Mutational analysis of a nanobody designed against a Bacillales UDP-glucose 4-epimerase

The target, UDP-glucose 4-epimerase from Bacillales, is represented by this sequence, which may cover a single domain: MPIDEDHPQLPEESYGLSKIVNEKTADMMHERTGMQVVSMRLGNVISPEMYERFPSFIHDPEQRKTILWSYIDTRDAATAYRLAVETDGLGSVALNIGADDTSMDIESKTLMETIYPEVTDFRKELTGYESLLNNEKAKKLLNWQPVHKWRDNVKL

The starting binder is a 123-residue nanobody: QVQLVESGGGLVQAGGSLRLSCAASGRTVILSPLGWFRQAPGKERESVAAIVYSGSLIHYADSVKGRFTISRDNSKNTVYLQMNSLKPEDTAVYYCAAGRSSDLGDIEEYKYWGQGTQVTVSS

Backbone model:
């Protein structure tokens, strides 16, 4: 934690199996054709009008726990898609596209210790509200930065 | 697994004070918004006060503003209601509840409830 793109995707669910198949297909297409394929792993995608619904879940850690409370503003996702098309030399790559914070008004360490106490493999100490989905590969490879935060769009 | 246990109720004279406590246990409720509700005889249960885990949002019913203070000790998973300047109209069974949203005064947002503690304010 945070989870990077090298974290194993487990095919225990039909959705998880679908993602594994899609990324393996992208690798094969690159190997056969030389075509660049950027596989985008999105958090919960938020359009500007959806921020008004945040009060219904930002205090309930049972909601969205399976995506580690990750989110991404549609505008930041769109910028990442554009940069992925414009950036050469990526080959076949998977990128986590998420905000720098969780969608929760509960600290990230508290979320993990309470909801996922069995997880003890931390790559660094969790601080504040930082995202549990590591987006550094996307930042580096795409020169991309998420700029929209729910805290700037939701009155408590 | 889930428990909300109220304590601190009792009989007090008007103008007096009481402090209610609610100990929360269970993974599903210890991070939740916690609130106090009350029900007087013959009346519907009503919101009194509530507080989110971080403390960033607090709700008070208009009838108790300035007299009651809600607080939360997350190290003990306990929410407190300090009730000052008590009036006979505050007489009720006080219930601790755990909710799920920022709509802290909306009784329909609370899924888990304690057994209640009686508060009686004599004139």
């Amino acid at each position: 934690m945070p989870i990077d793109e090298d974290h194993p995707q487990l095919p225990e669910e039909s959705y998880g199996l679908s993602k594994i198949v899609n990324e393996k297909t992208a690798d094969m297409m690159h190997e056969r054709t030389g075509m660049q394929v950027v596989s985008m792993r999105l958090g919960n995608v938020i359009s500007p009008e959806m921020y008004e619904r945040f009060p219904s879940f930002i205090h309930d850690p049972e909601q969205r726990k399976t995506i580690l409370w990750s989110y991404i503003d549609t505008r930041d996702a769109a910028t990442a898609y554009r940069l992925a098309v414009e950036t050469d030399g990526l080959g076949s790559v998977a990128l986590n596209i998420g905000a720098d914070d969780t969608s929760m008004d509960i600290e990230s360490k508290t979320l993990m210790e309470t909801i996922y106490p069995e997880v003890t493999d931390f790559r660094k100490e969790l601080t504040g509200y930082e995202s549990l989905l590591n987006n550094e590969k996307a930042k580096k490879l795409l020169n991309w930065q998420p700029v929209h935060k729910w805290r700037d769009n939701v009155k408590l | 697994q889930v428990q909300l246990v109220e304590s601190g109720g009792g009989l007090v004279q008007a103008g007096g004070s009481l402090r209610l406590s609610c100990a929360a246990s269970g993974r599903t409720v210890i991070l939740s918004p916690l609130g106090w509700f009350r029900q007087a005889p013959g009346k519907e249960r009503e919101s009194v006060a509530a507080i989110v885990y971080s403390g960033s949002l607090i709700h008070y019913a208009d009838s108790v503003k300035g007299r009651f203070t809600i607080s939360r000790d997350n190290s003990k998973n306990t929410v407190y209601l300090q009730m000052n300047s008590l009036k006979p109209e505050d007489t009720a069974v006080y219930y601790c509840a755990a909710g799920r949203s920022s709509d802290l005064g909306d009784i329909e947002e609370y899924k888990y409830w304690g057994q209640g503690t009686q508060v009686t304010v004599s004139s």

The site on the target combines a stretch from Pro55 to Pro61, the loop residues Asp105 and Ile106, and a helix bearing Thr110, Thr114 and Ile115. Residues are numbered sequentially along each chain, without an antibody numbering scheme. All structures and binding changes are computed predictions, not measurements. Each design is made from and compared with the best one so far, called the reference.

The first design carries Ser101Gln, at a CDR3 serine that rests against target Ser56. It is predicted to bind far more weakly than the starting nanobody. No reliable bound arrangement emerges, so new contacts cannot be assigned, but the longer glutamine may lack room there.

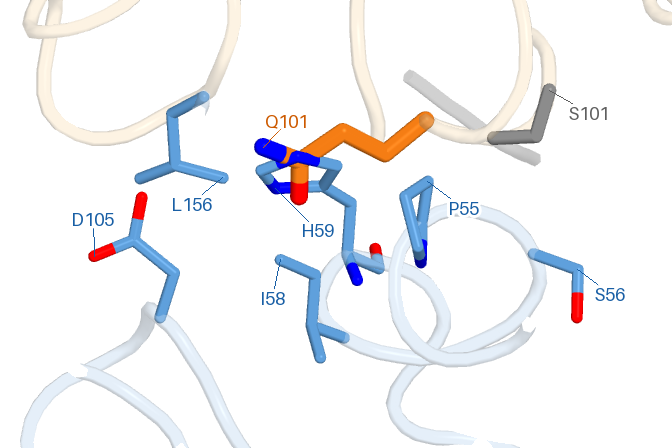
Ser101Gln overlaid on the reference pose near target Pro55, Ser56 and His59, with the old side chain gray, the new one orange and target residues blue. The close-ups each come from a single predicted structure, whose polar contacts are dashed; the text goes by what most predictions agree on, which may be fewer bonds.

Leu31Thr changes a CDR1 leucine that lies against target Pro61, Ile106, Thr110 and Thr114. The design scores far below the reference and cannot be placed with confidence. Threonine is probably too short and polar to bridge these separate parts of the site.

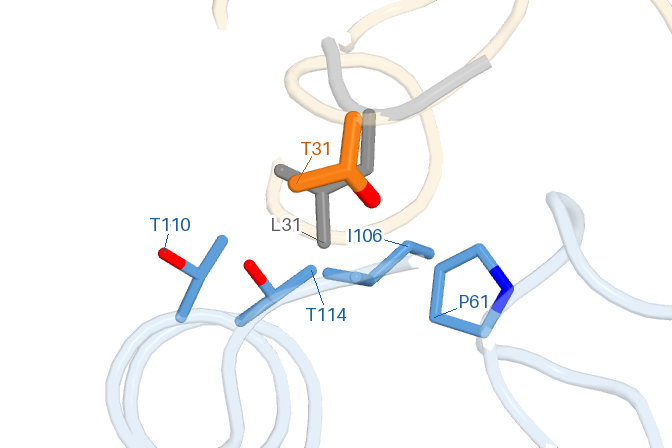
Leu31Thr with target Pro61, Ile106, Thr110 and Thr114.

Leu57Ser+Arg100Trp replaces a CDR2 leucine that grazes target Leu156 and a CDR3 arginine that contacts target Asp60. The pair is computed to be strongly unfavorable. With the complex uncertain and both residues changed together, the loss cannot be assigned to either.

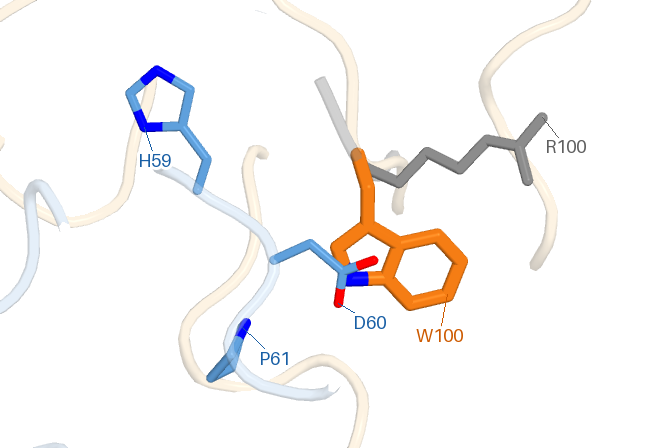
Arg100Trp overlaid on the reference pose beside target His59, Asp60 and Pro61.

Tyr53Phe removes the hydroxyl from a CDR2 ring that sits on target Ile106 and Thr110. This design is expected to be a stronger binder and becomes the reference. Phenylalanine touches the same residues, so the contacts alone do not explain the gain. Plausibly, this largely nonpolar patch suits a ring with no hydroxyl to withdraw from water.

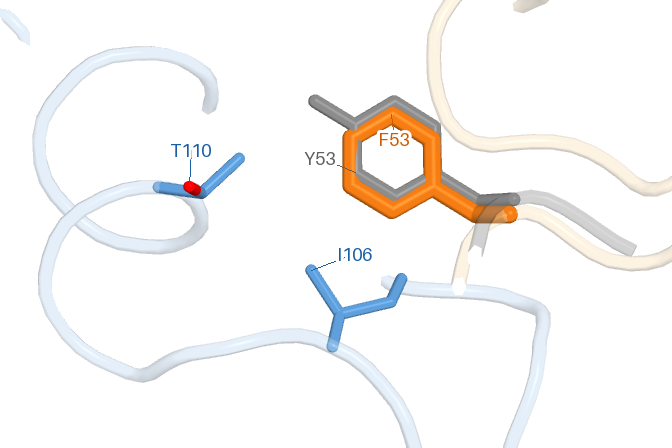
Tyr53Phe with target Ile106 and Thr110.

With Phe53 now in place, Val52Thr alters the neighboring valine, which touches target His59. Predicted binding is much weaker, and the nanobody's position is unresolved. Threonine nearly matches valine in shape, which suggests that the trouble is a hydroxyl replacing a methyl group against the histidine.

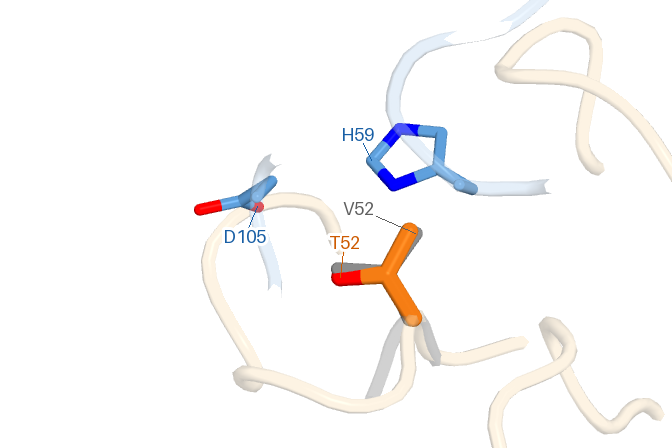
Val52Thr overlaid on the reference pose near target His59 and Asp105.

Val52Thr+Phe53Trp combines that change beside target His59 with a larger ring at the contact with target Ile106 and Thr110. It scores far below the reference, without a dependable pose. Since Val52Thr alone is already very unfavorable, little can be inferred about tryptophan.

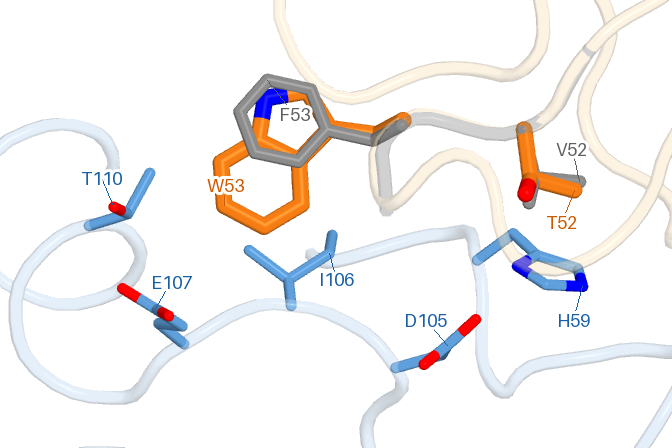
Val52Thr+Phe53Trp overlaid on the reference pose near target His59, Asp105, Ile106 and Thr110.

Ser56Trp replaces the binder's Ser56, a CDR2 residue hydrogen-bonded to target Asp105. The result is expected to be a far weaker binder. Its contacts are uncertain, but losing the hydroxyl and adding a bulky ring probably disrupts the pairing with the carboxylate.

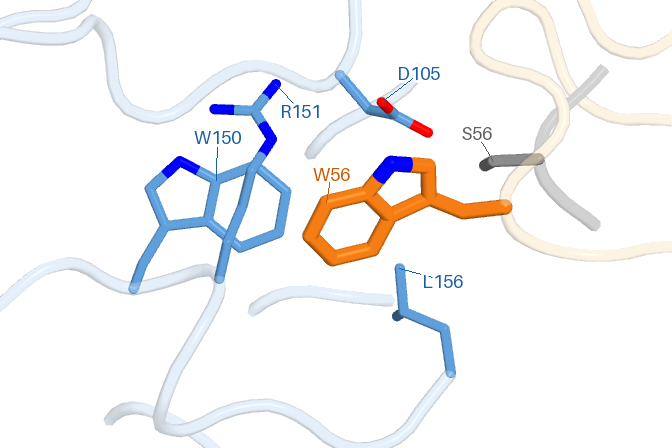
Binder mutation Ser56Trp with target Asp105, Trp150, Arg151 and Leu156.

Ser102Val changes a CDR3 serine that nestles against target Pro55, shares a backbone hydrogen bond with it, and also hydrogen-bonds to target His59. The mutation is computed to be highly unfavorable, leaving no trustworthy complex. Valine's side chain cannot form hydrogen bonds, and its branching may hinder the close approach of the backbones.

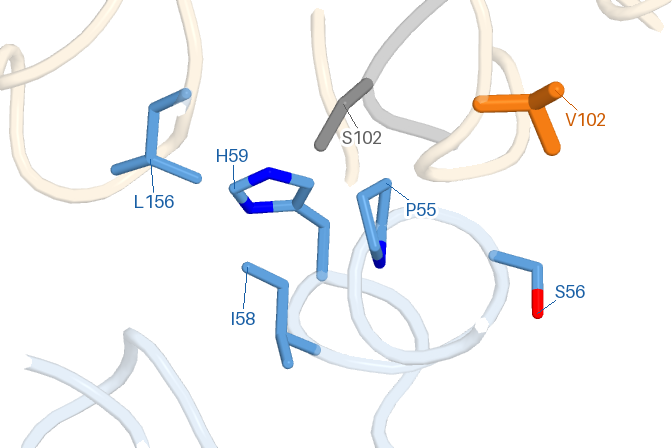
Ser102Val overlaid on the reference pose near target Pro55, Ser56, Ile58 and His59.

Leu31Arg substitutes arginine for the leucine lying among target Pro61, Ile106, Thr110 and Thr114. This design is predicted to bind much more weakly, and its placement is uncertain. Both a smaller polar residue and a longer charged one fare poorly here, pointing to a need for hydrophobic packing.

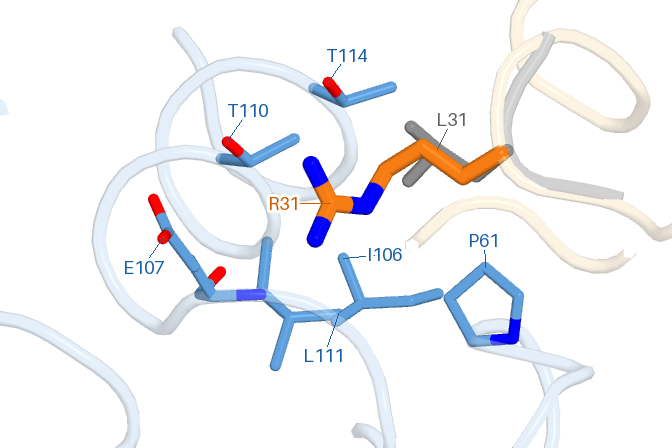
Leu31Arg overlaid on the reference pose among target Pro61, Ile106, Thr110 and Thr114.

Arg27Asn alters a CDR1 arginine that, in the current reference, lies along target Thr114 and Ile115 and forms a salt bridge with target Glu62, close to the like charge of target Lys65. The design falls far below the reference in score. No pose is well supported, though asparagine presumably lacks the reach for that packing, and it has no charge for the salt bridge.

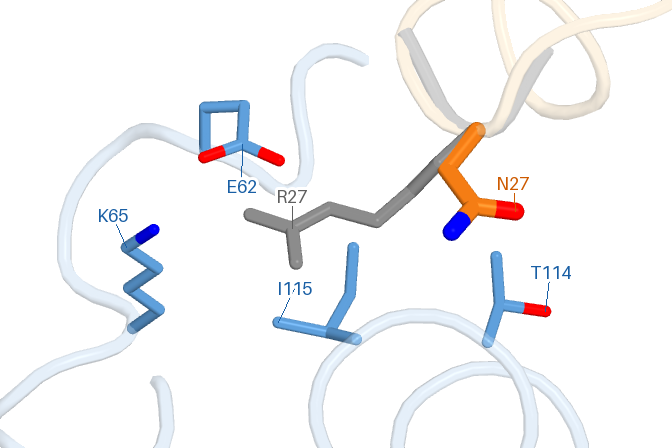
Arg27Asn overlaid on the reference pose near target Glu62, Lys65, Thr114 and Ile115.

Ile30Val+Arg100Pro shortens a CDR1 isoleucine that touches target Thr114 and replaces the CDR3 arginine, which in this reference only brushes target Ser56 and Asp60. The design is expected to be a weaker binder. Val30 makes no consistent target contact, while Pro100 rests on target Asp60. Binder Thr28 and Ser102 gain contacts with target Glu62 and Ser56, respectively, but binder Arg27 loses its salt bridge and its proximity to target Lys65, and Ser102 loses its backbone bond to target Pro55. The losses may outweigh the gains, although neither mutation is isolated.

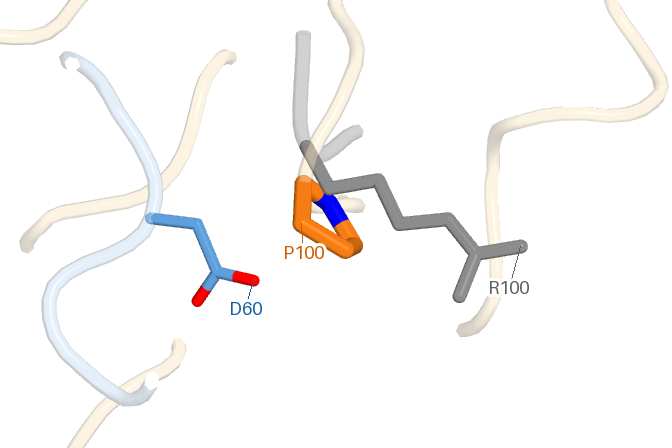
Arg100Pro with target Asp60.

Arg100Glu reverses the charge of the same arginine, at its glancing contact with target Ser56 and Asp60. Binding is predicted to be far weaker, with no settled geometry. Repulsion between the glutamate and target Asp60 is a reasonable explanation.

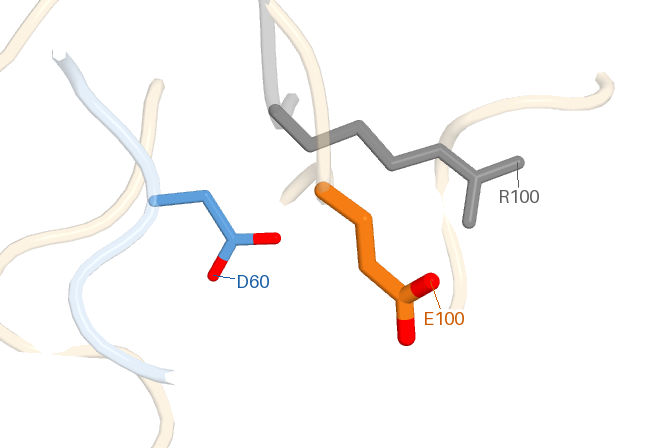
Arg100Glu with target Asp60.

Pro33Tyr exchanges a CDR1 proline that sits against target His59. The change is computed to be very unfavorable, and the interface cannot be modelled reliably. Tyrosine may crowd the histidine, or the loop may depend on proline's rigidity.

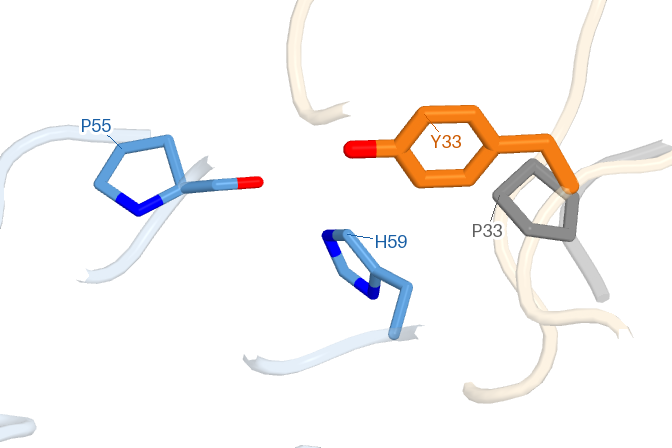
Pro33Tyr overlaid on the reference pose near target Pro55 and His59.

Ser56Met puts a flexible side chain in place of the binder serine that hydrogen-bonds to target Asp105. It scores far below the reference and yields no convincing pose. Taken with tryptophan, methionine suggests that this position needs a small hydrogen-bond donor.

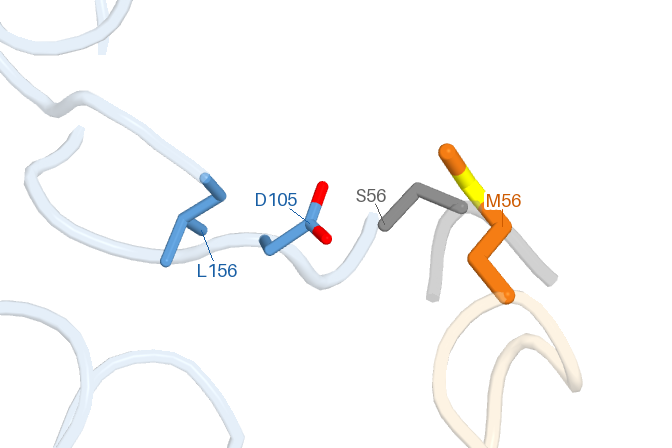
Binder mutation Ser56Met with target Asp105 and Leu156.

Thr28Tyr+Arg100Lys changes a CDR1 threonine with no persistent target contact, along with the arginine that skims target Ser56 and Asp60. The design is predicted to bind far more tightly and becomes the reference. Tyr28 lies against target Pro61, Glu62, Lys65 and Ile115 and hydrogen-bonds to that lysine, while Lys100 contacts target Asp60. Binder Leu31 trades target Thr110 for Ile115, and binder Arg27 loses both its salt bridge to target Glu62 and its closeness to target Lys65. The ring plausibly fills unused surface while Lys100 preserves a positive charge near the aspartate, but the gain can be credited only to the pair.

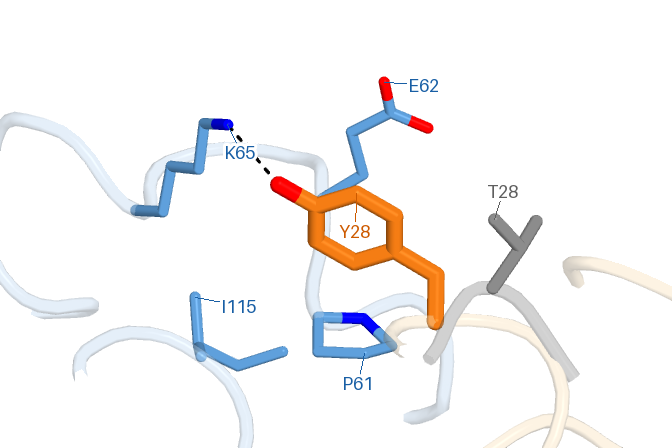
Thr28Tyr with target Pro61, Glu62, Lys65 and Ile115.

Ile30Asn, made on this new reference, replaces the isoleucine resting on target Thr114. It is expected to be a much weaker binder. Asn30 has no stable target contact, binder Arg27 parts from target Thr114 and Ile115, and Tyr28 loses its packing against target Lys65, although binder Leu57 gains contact with target Leu156. Since valine also loses the Thr114 contact, isoleucine may supply the nonpolar reach that seats CDR1 on the helix.

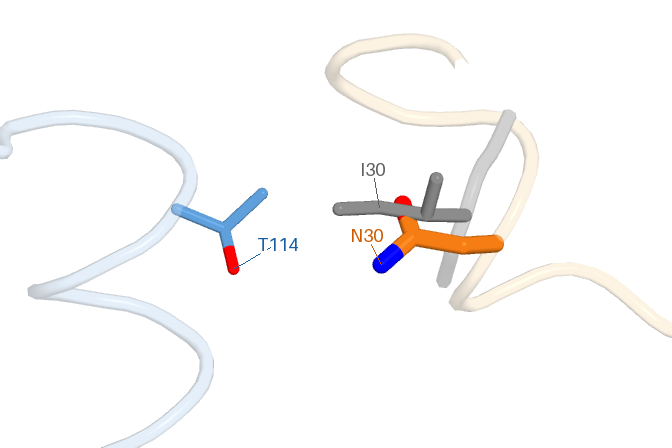
Ile30Asn with target Thr114.

The best design overall is Thr28Tyr+Tyr53Phe+Arg100Lys. It is predicted to bind far more tightly than the starting nanobody, with an interface modelled at moderate confidence. Its sequence is: QVQLVESGGGLVQAGGSLRLSCAASGRYVILSPLGWFRQAPGKERESVAAIVFSGSLIHYADSVKGRFTISRDNSKNTVYLQMNSLKPEDTAVYYCAAGKSSDLGDIEEYKYWGQGTQVTVSS

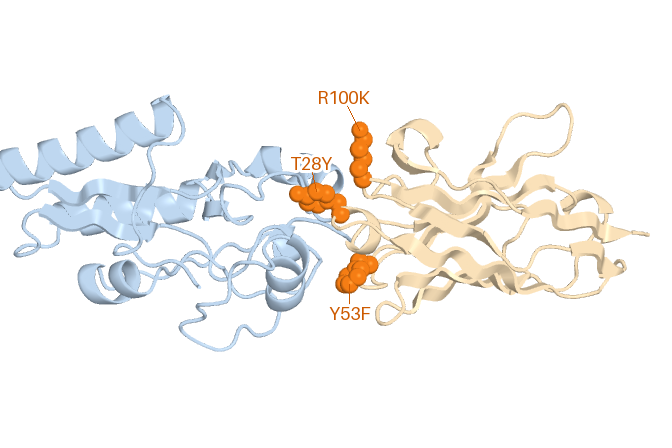
The final complex, with the target pale blue, the binder pale orange and the side chains of Thr28Tyr+Tyr53Phe+Arg100Lys as orange spheres.

Against this target, the predictions favor nonpolar packing over target Pro61, Ile106 and the helix from Thr110 to Ile115. The binder supplies it through aliphatic Ile30 and Leu31, the plain ring of Phe53 and the long side chain of Arg27, whose salt bridge appears dispensable. They also favor, as a pair, a tyrosine at binder position 28 reaching target Lys65 and a lysine at position 100 beside target Asp60.

Elsewhere the predictions favor compact binder residues: Pro33 and Val52 against target His59, and serines at 56, 101 and 102 facing target Asp105, Ser56 and Pro55, respectively. Binder Ser54 also hydrogen-bonds to target Asp105, but is untested. The changes to avoid, on this evidence, are polar or charged residues at binder positions 30, 31 and 52, shortening at 27, negative charge at 100, and added bulk at 33, 56, 101 and 102.